Designing a minibinder for a helix-turn-helix regulator

A tyrosine sits in a loop between helices of our target, a helix-turn-helix transcriptional regulator from Micrococcales. With a leucine and an aspartate nearby, it offers a 93-residue minibinder both oily surface and negative charge.

The target sequence: MTTDSPTPPTDSSTVPARLRDARETLGYTQEDVARALGLSRTAVHAFEHGKRKVSVDEITKLSHLYGRSVNWLIGEEPHPDVSGTALFRAASELSPKDREQVLKFAQFLAASPRNLDT

The starting binder: GRARFERFTAIAKEIRRALVAEGLFSALVRDFLIHAHAVKRYVENFEITPEVARAVNGHLAAAKRAAQRILDEEGGEMSPRLKALLRRYIEGN

The two are predicted to dock like this:
């Protein structure tokens, strides 16, 4: 079981996790971010995995690139899931069968009597 | 359904790469990217039921509106190729 972290954190409160979350919300690859910041892709990978600390200059550039405040990126603000990224990340970790079950349940809830107009 | 949404995702990937290469990182660009990526994420994680299709089409419409605003407000700084990609996205079926 070495293809990925066996129990990846779903908590996006850490700085590395917030940086990855912000990048993934926009659909940027690590190469895209590297190119935008003038870094190597390896450097981006490293700070997203906590192997390297981001500098003040880097966090400022990431703030502008991602459209997130520096305070949010460094964990000084609460991390609400305003984009639904956590939902999609959790779904991607489910088997295809389990994803179908989640969808069926969501469809059941969406079909409640209050939604009969459509 | 799925094949149509995948075509939009392919065009959006080319748009994203061109935007990065041309150094365009505005709030409109972020709005486009969020919605275009949401299309991809829905297609990758769910079967295309009528409910999923409605959500995906909502994101697609928002991405098209953002792409049009990018052309209107930032088009003077773009390569002809990036403009053509944005128009393909907007006009696509």
């Amino acid at each position: 079981m070495t293809t990925d972290s066996p129990t990846p954190p779903t908590d996006s409160s850490t700085v590395p996790a917030r940086l990855r979350d912000a990048r993934e919300t926009l659909g940027y690859t690590q190469e895209d971010v590297a190119r935008a910041l003038g870094l190597s892709r390896t450097a981006v990978h490293a700070f997203e995995h906590g192997k390297r600390k981001v500098s003040v200059d880097e966090i400022t550039k990431l703030s502008h690139l991602y459209g997130r405040s520096v305070n949010w990126l460094i964990g000084e603000e609460p991390h609400p899931d305003v984009s639904g990224t956590a939902l999609f990340r959790a779904a991607s970790e489910l088997s295809p069968k389990d994803r179908e079950q989640v969808l069926k349940f969501a469809q059941f809830l969406a079909a409640s009597p209050r939604n009969l107009d459509t | 359904g799925r094949a149509r949404f995948e075509r939009f995702t392919a065009i959006a990937k080319e748009i994203r790469r061109a935007l990065v290469a041309e150094g365009l990182f505005s709030a409109l660009v972020r709005d486009f990217l969020i919605h275009a990526h949401a299309v991809k994420r829905y297609v990758e994680n769910f079967e295309i039921t009528p409910e999923v299709a409605r959500a995906v089409n909502g994101h697609l419409a928002a991405a098209k509106r953002a792409a049009q605003r990018i052309l209107d407000e930032e088009g003077g700084e773009m390569s002809p190729r990036l403009k053509a990609l944005l128009r393909r996205y907007i006009e696509g079926n």

All structures and binding outcomes here are computed, and none has been measured.

Initially, the binder's first helix meets that tyrosine, Y28, along with target D32 and R35. Its second helix crosses target L26, and residues farther along reach target F88 and L103. Each candidate is made from the best design so far, called the parent.

Say we engineer R30H into the binder's second helix. Is the prediction a gain, a loss or no real change? A loss. Arginine lies against target L26, Y66 and G67 and hydrogen-bonds to the H64 backbone. Histidine keeps L26 and bonds to the L65 backbone instead, but seems too short to reach Y66 and G67.

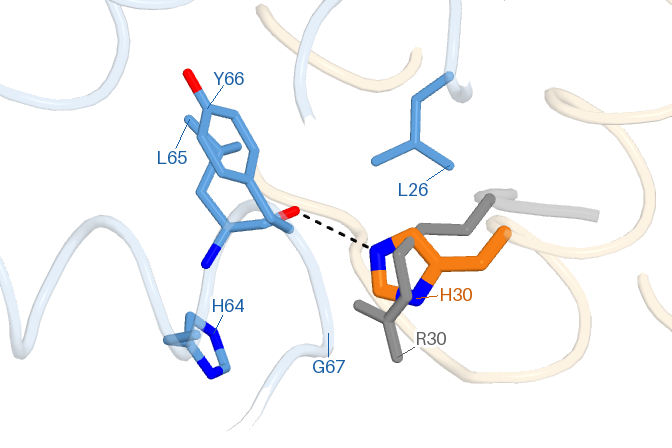
R30H, with the old side chain gray, the new one orange, and target L26 and H64 through G67 blue. Throughout, dashed lines are the polar contacts of just the one model drawn; some don't hold up in repeat predictions, and the text doesn't count them.

Would the variant with V20I, in the first helix, be predicted to bind less well than the parent? Yes, weaker binding is predicted. Valine nestles against target Y28, D32 and R35. With isoleucine, the binder shifts, the R35 contact disappears and binder V52 leaves target L103. The extra carbon may be hard to accommodate.

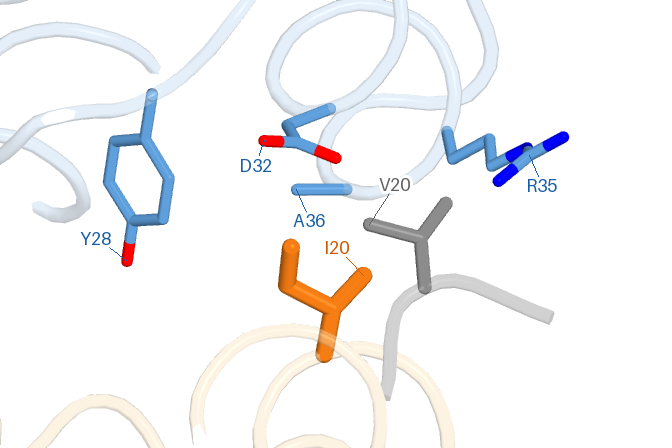
V20I beside target Y28, D32, R35 and A36.

What does R30Y do to predicted affinity? It reduces it sharply. The binder cannot be placed reliably, so tyrosine's contacts are unknown. A rigid ring plausibly cannot follow arginine's path past target L26 and Y66 to the H64 backbone.

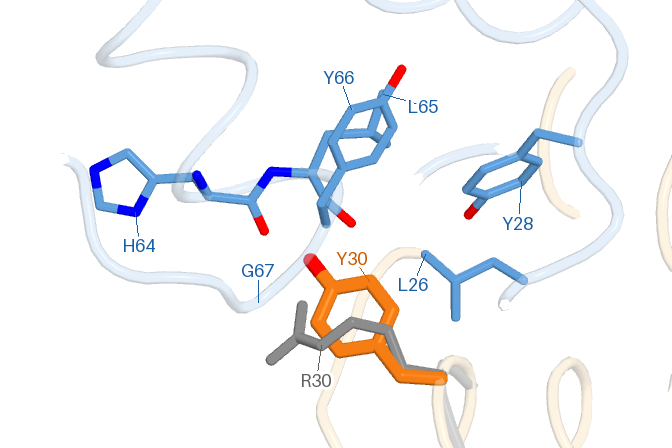
R30Y laid onto the parent's pose, near target L26, H64 and Y66.

Should we prioritize V20A+T49I when choosing binders to make? No, predicted binding falls steeply, and no dependable arrangement emerges. Alanine may underfill valine's place by target Y28, D32 and R35. Binder T49, in a loop, only grazes target L103 in the parent, but its edit could share the blame.

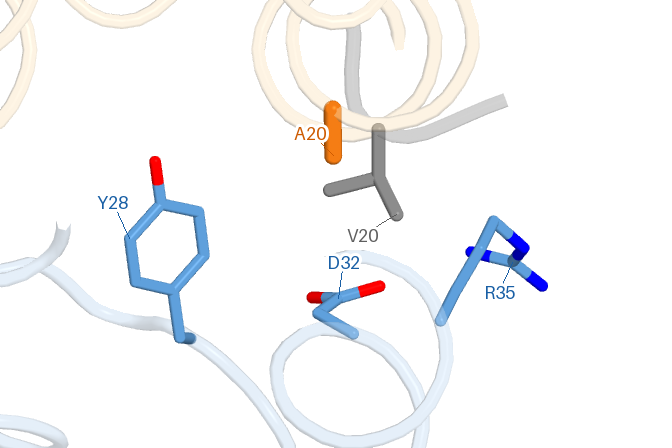
V20A with target Y28, D32 and R35.

How does predicted affinity change with H37N+N45V, both in the second helix? It rises, and this candidate becomes the parent. Asparagine keeps histidine's contacts with target L26 and G27 and its hydrogen bond to the E24 backbone, and adds a bond to the T25 backbone, chemistry well suited to an amide. At binder position 45, faint contacts give way to packing against target F88 and A91, while binder V52 leaves target L103. Either edit could supply the gain.

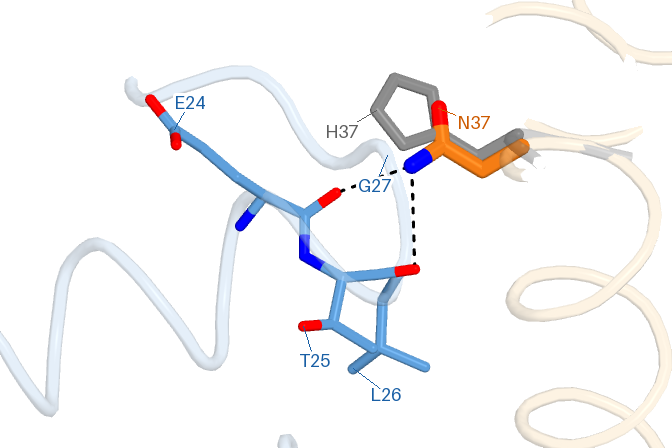
H37N beside target E24, T25, L26 and G27.

Does R41K+F46H favour or disfavour modelled binding? It favours it, and both edits carry forward. Binder R41, in the second helix, rests against target F88, and F46, in the following loop, against F88 and L103. Afterwards, lysine merely brushes target E24 and histidine has no lasting partner. The binder shifts, its Y42 leaves target F88, and its R16 settles against target D32. That repositioning may outweigh the lost contacts.

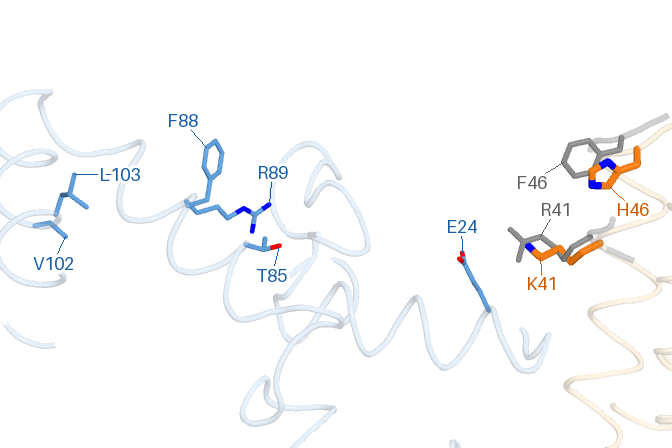
R41K+F46H with target residues including E24, F88 and L103.

Say we put I34V into the second helix. Gain, loss or no real change? No real change is predicted, so the parent stays. Isoleucine leans on target L26, whereas valine only skims T25 and L26, suggesting that this bit of packing contributes little.

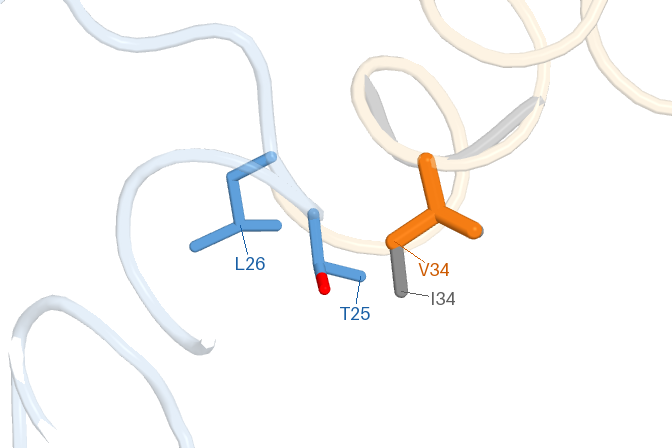
I34V near target T25 and L26, with the parent laid onto the new pose.

Would F25R+R30P be expected to bind less well than the parent? Yes, much weaker binding is expected. Binder loop position 25 trades target A36 and L65 for packing and a hydrogen bond with H64. Proline, which can distort helices, gives up R30's backbone bond and most of its reach. Binder R16 also turns from its salt bridge with target D32 toward the L26 and G27 backbone. The two edits' effects cannot be separated.

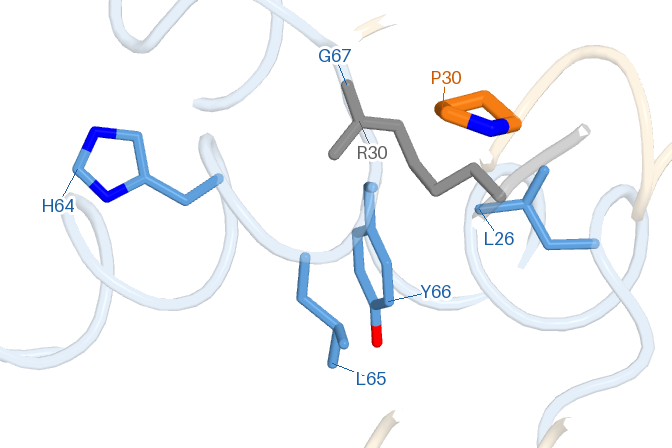
R30P with target L26 and H64 through G67.

What does R16K+V20N, in the first helix, do to computed affinity? It reduces it greatly. Lysine retains the target Y28 contact and D32 salt bridge and bonds to the G27 backbone, but no longer lies against D32. Asparagine replaces valine's packing with a bond to the D32 backbone, and binder R17 ends up near the likewise positive target R35. The new hydrogen bonds apparently cannot offset lost packing and repulsion.

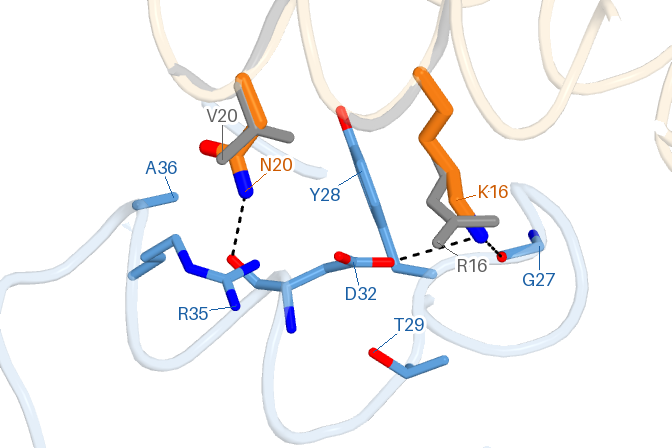
R16K+V20N near target G27, Y28, D32 and R35, with the parent laid onto the new pose.

Does V20I+R88E deserve priority? No, predicted binding falls. This time isoleucine keeps valine's partners, target Y28, D32 and R35, while binder position 88, in the fourth helix, has no consistent target contact either way. The contacts do not explain the loss, though it echoes that of V20I alone.

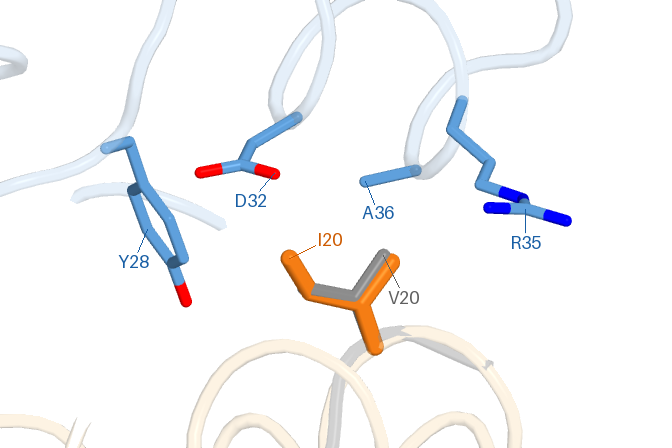
V20I near target Y28, D32 and R35, with the parent laid onto the new pose.

What happens to predicted affinity with F25S? It holds about steady, and the parent is kept. Phenylalanine touches target A36 and L65, while serine hardly reaches H64 and L65. The large ring seems to bring little net benefit.

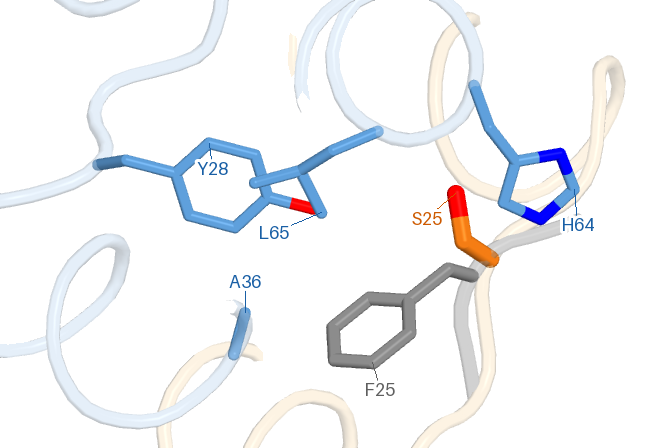
F25S with target Y28, A36, H64 and L65.

Does F25V favour or disfavour binding? The prediction is that it favours it, giving us a new parent. Valine keeps target L65 and exchanges A36 for H64. A compact, oily side chain may fit here more comfortably than phenylalanine while offering more surface than serine.

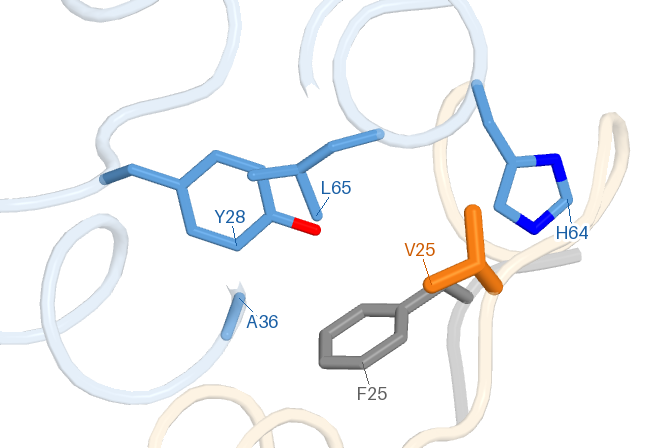
F25V with target Y28, A36, H64 and L65.

Suppose we introduce R16S+V25H. Does predicted binding gain, lose or stay level? It loses heavily. Serine gives up arginine's salt bridge and scarcely meets target Y28 and D32, whereas histidine keeps valine's partners, target H64 and L65. That points toward R16S, without clearing V25H.

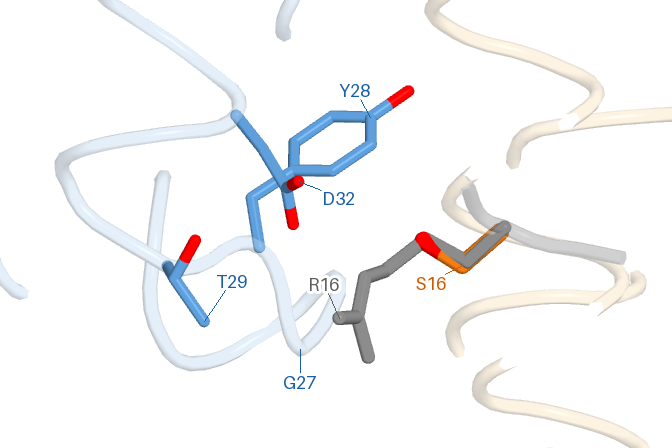
R16S beside target G27, Y28, T29 and D32.

Would weaker binding be expected from R16I? Yes, far weaker binding is predicted, with no trustworthy placement of the binder. Isoleucine is oily but uncharged, so it cannot reproduce arginine's salt bridge to target D32, a likely cause.

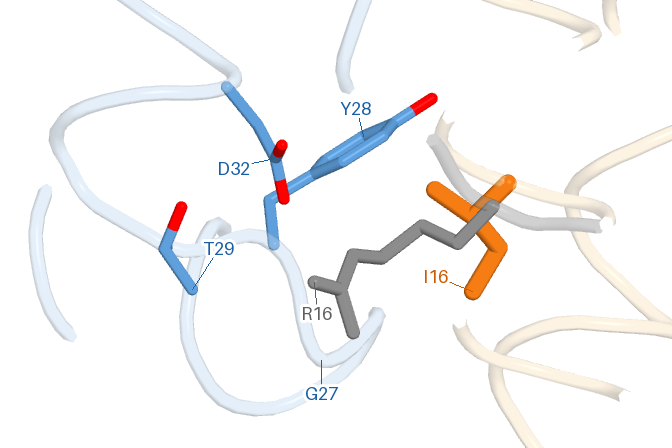
R16I laid onto the parent's pose, near target Y28 and D32.

What does T9P+V25F do to modelled affinity? It lowers it sharply. Phenylalanine returns to target A36 and L65 and drops H64, undoing an earlier gain. Binder position 9 has no regular target partner before or after, but proline may add to the loss by disturbing the first helix.

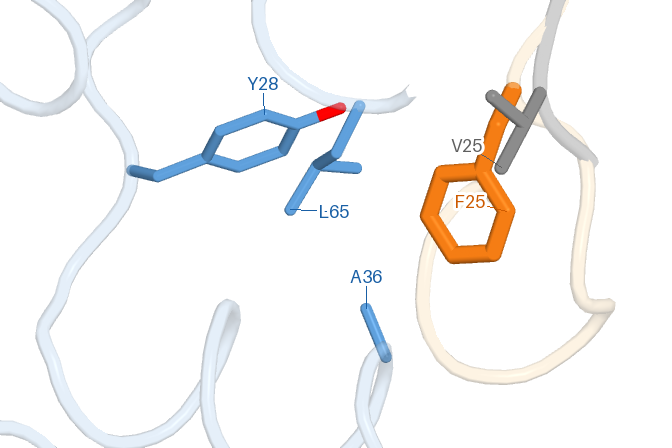
V25F near target Y28, A36 and L65, with the parent laid onto the new pose.

Should we prioritize R16Q+R17A? No, computed binding falls. Glutamine stays against target Y28 and hydrogen-bonds to D32 and the G27 backbone, but forms no salt bridge. Binder position 17 makes no persistent target contact in either form, so the missing charge at 16 is the likelier explanation.

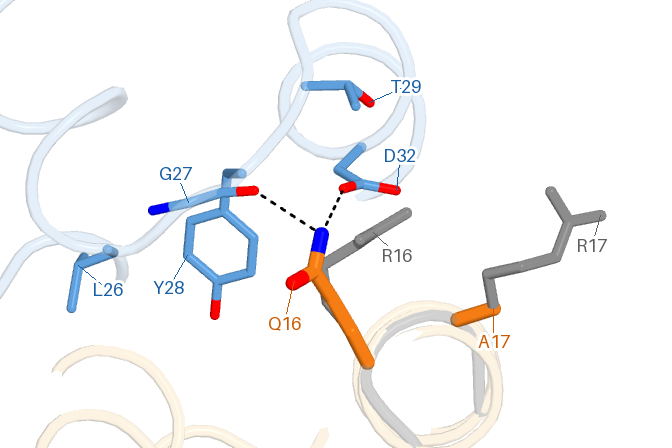
R16Q+R17A near target G27, Y28 and D32, with the parent laid onto the new pose.

How does predicted affinity respond to V25A+N37V? It falls. Alanine keeps target L65 but loses H64. Valine at binder position 37 keeps only target L26, losing G27 and the bonds to the E24 and T25 backbone, which its side chain cannot form. Both edits may contribute.

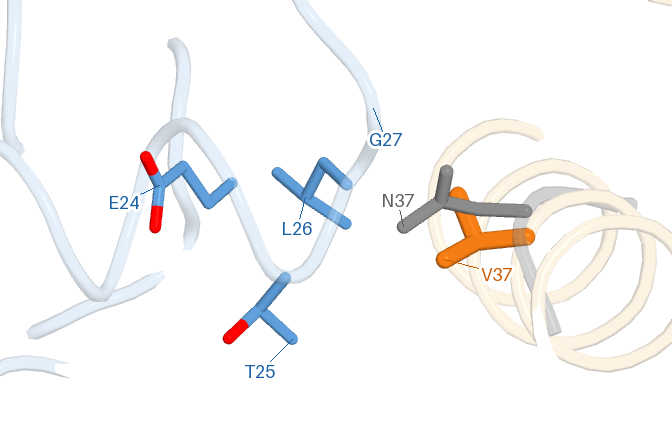
N37V beside target E24, T25, L26 and G27.

Does R16H favour or disfavour predicted binding? It strongly disfavours it, leaving the binder's position uncertain. Shorter than arginine and mostly neutral, histidine probably cannot both lie against target Y28 and pair with D32.

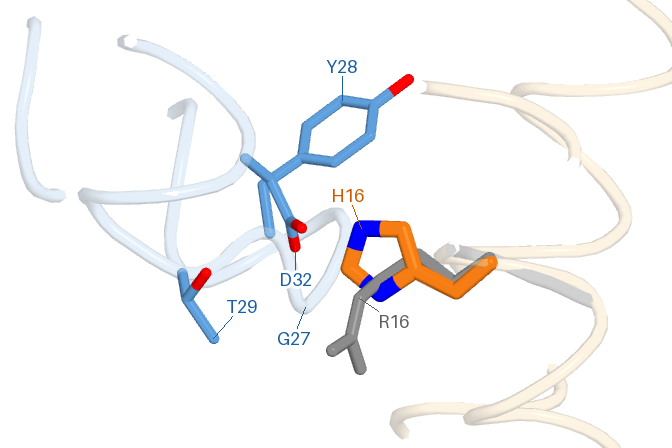
R16H laid onto the parent's pose, near target Y28 and D32.

The best design overall carries F25V+H37N+R41K+N45V+F46H. It is predicted to bind far better than the starting binder, through a confidently modelled interface.

Its sequence: GRARFERFTAIAKEIRRALVAEGLVSALVRDFLIHANAVKKYVEVHEITPEVARAVNGHLAAAKRAAQRILDEEGGEMSPRLKALLRRYIEGN

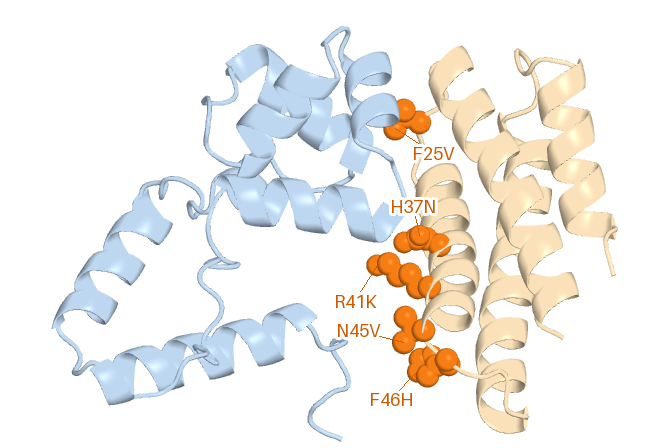
The final complex, with the target pale blue, the binder pale orange and side chains that differ from the start as orange spheres.

What, then, does this target want? The predictions favour a binder centred on target L26, Y28 and D32 and the stretch from H64 to G67, while several contacts with target F88 and L103 appear dispensable. On the binder's first helix, they favour arginine at 16, combining packing with a salt bridge to target D32, and valine at 20. In the loop, they favour a compact valine at 25 against target H64 and L65. On the second helix, the long R30 and polar N37 bond to the target's backbone, while oily L33 and I34 cover target L26, with valine tolerated at 34.

The predictions argue against replacing binder R16, putting rings at 30 or enlarging V20. With less certainty, because those edits come in pairs, they also discourage a smaller or polar residue at 20, a nonpolar one at 37, and proline within the helices.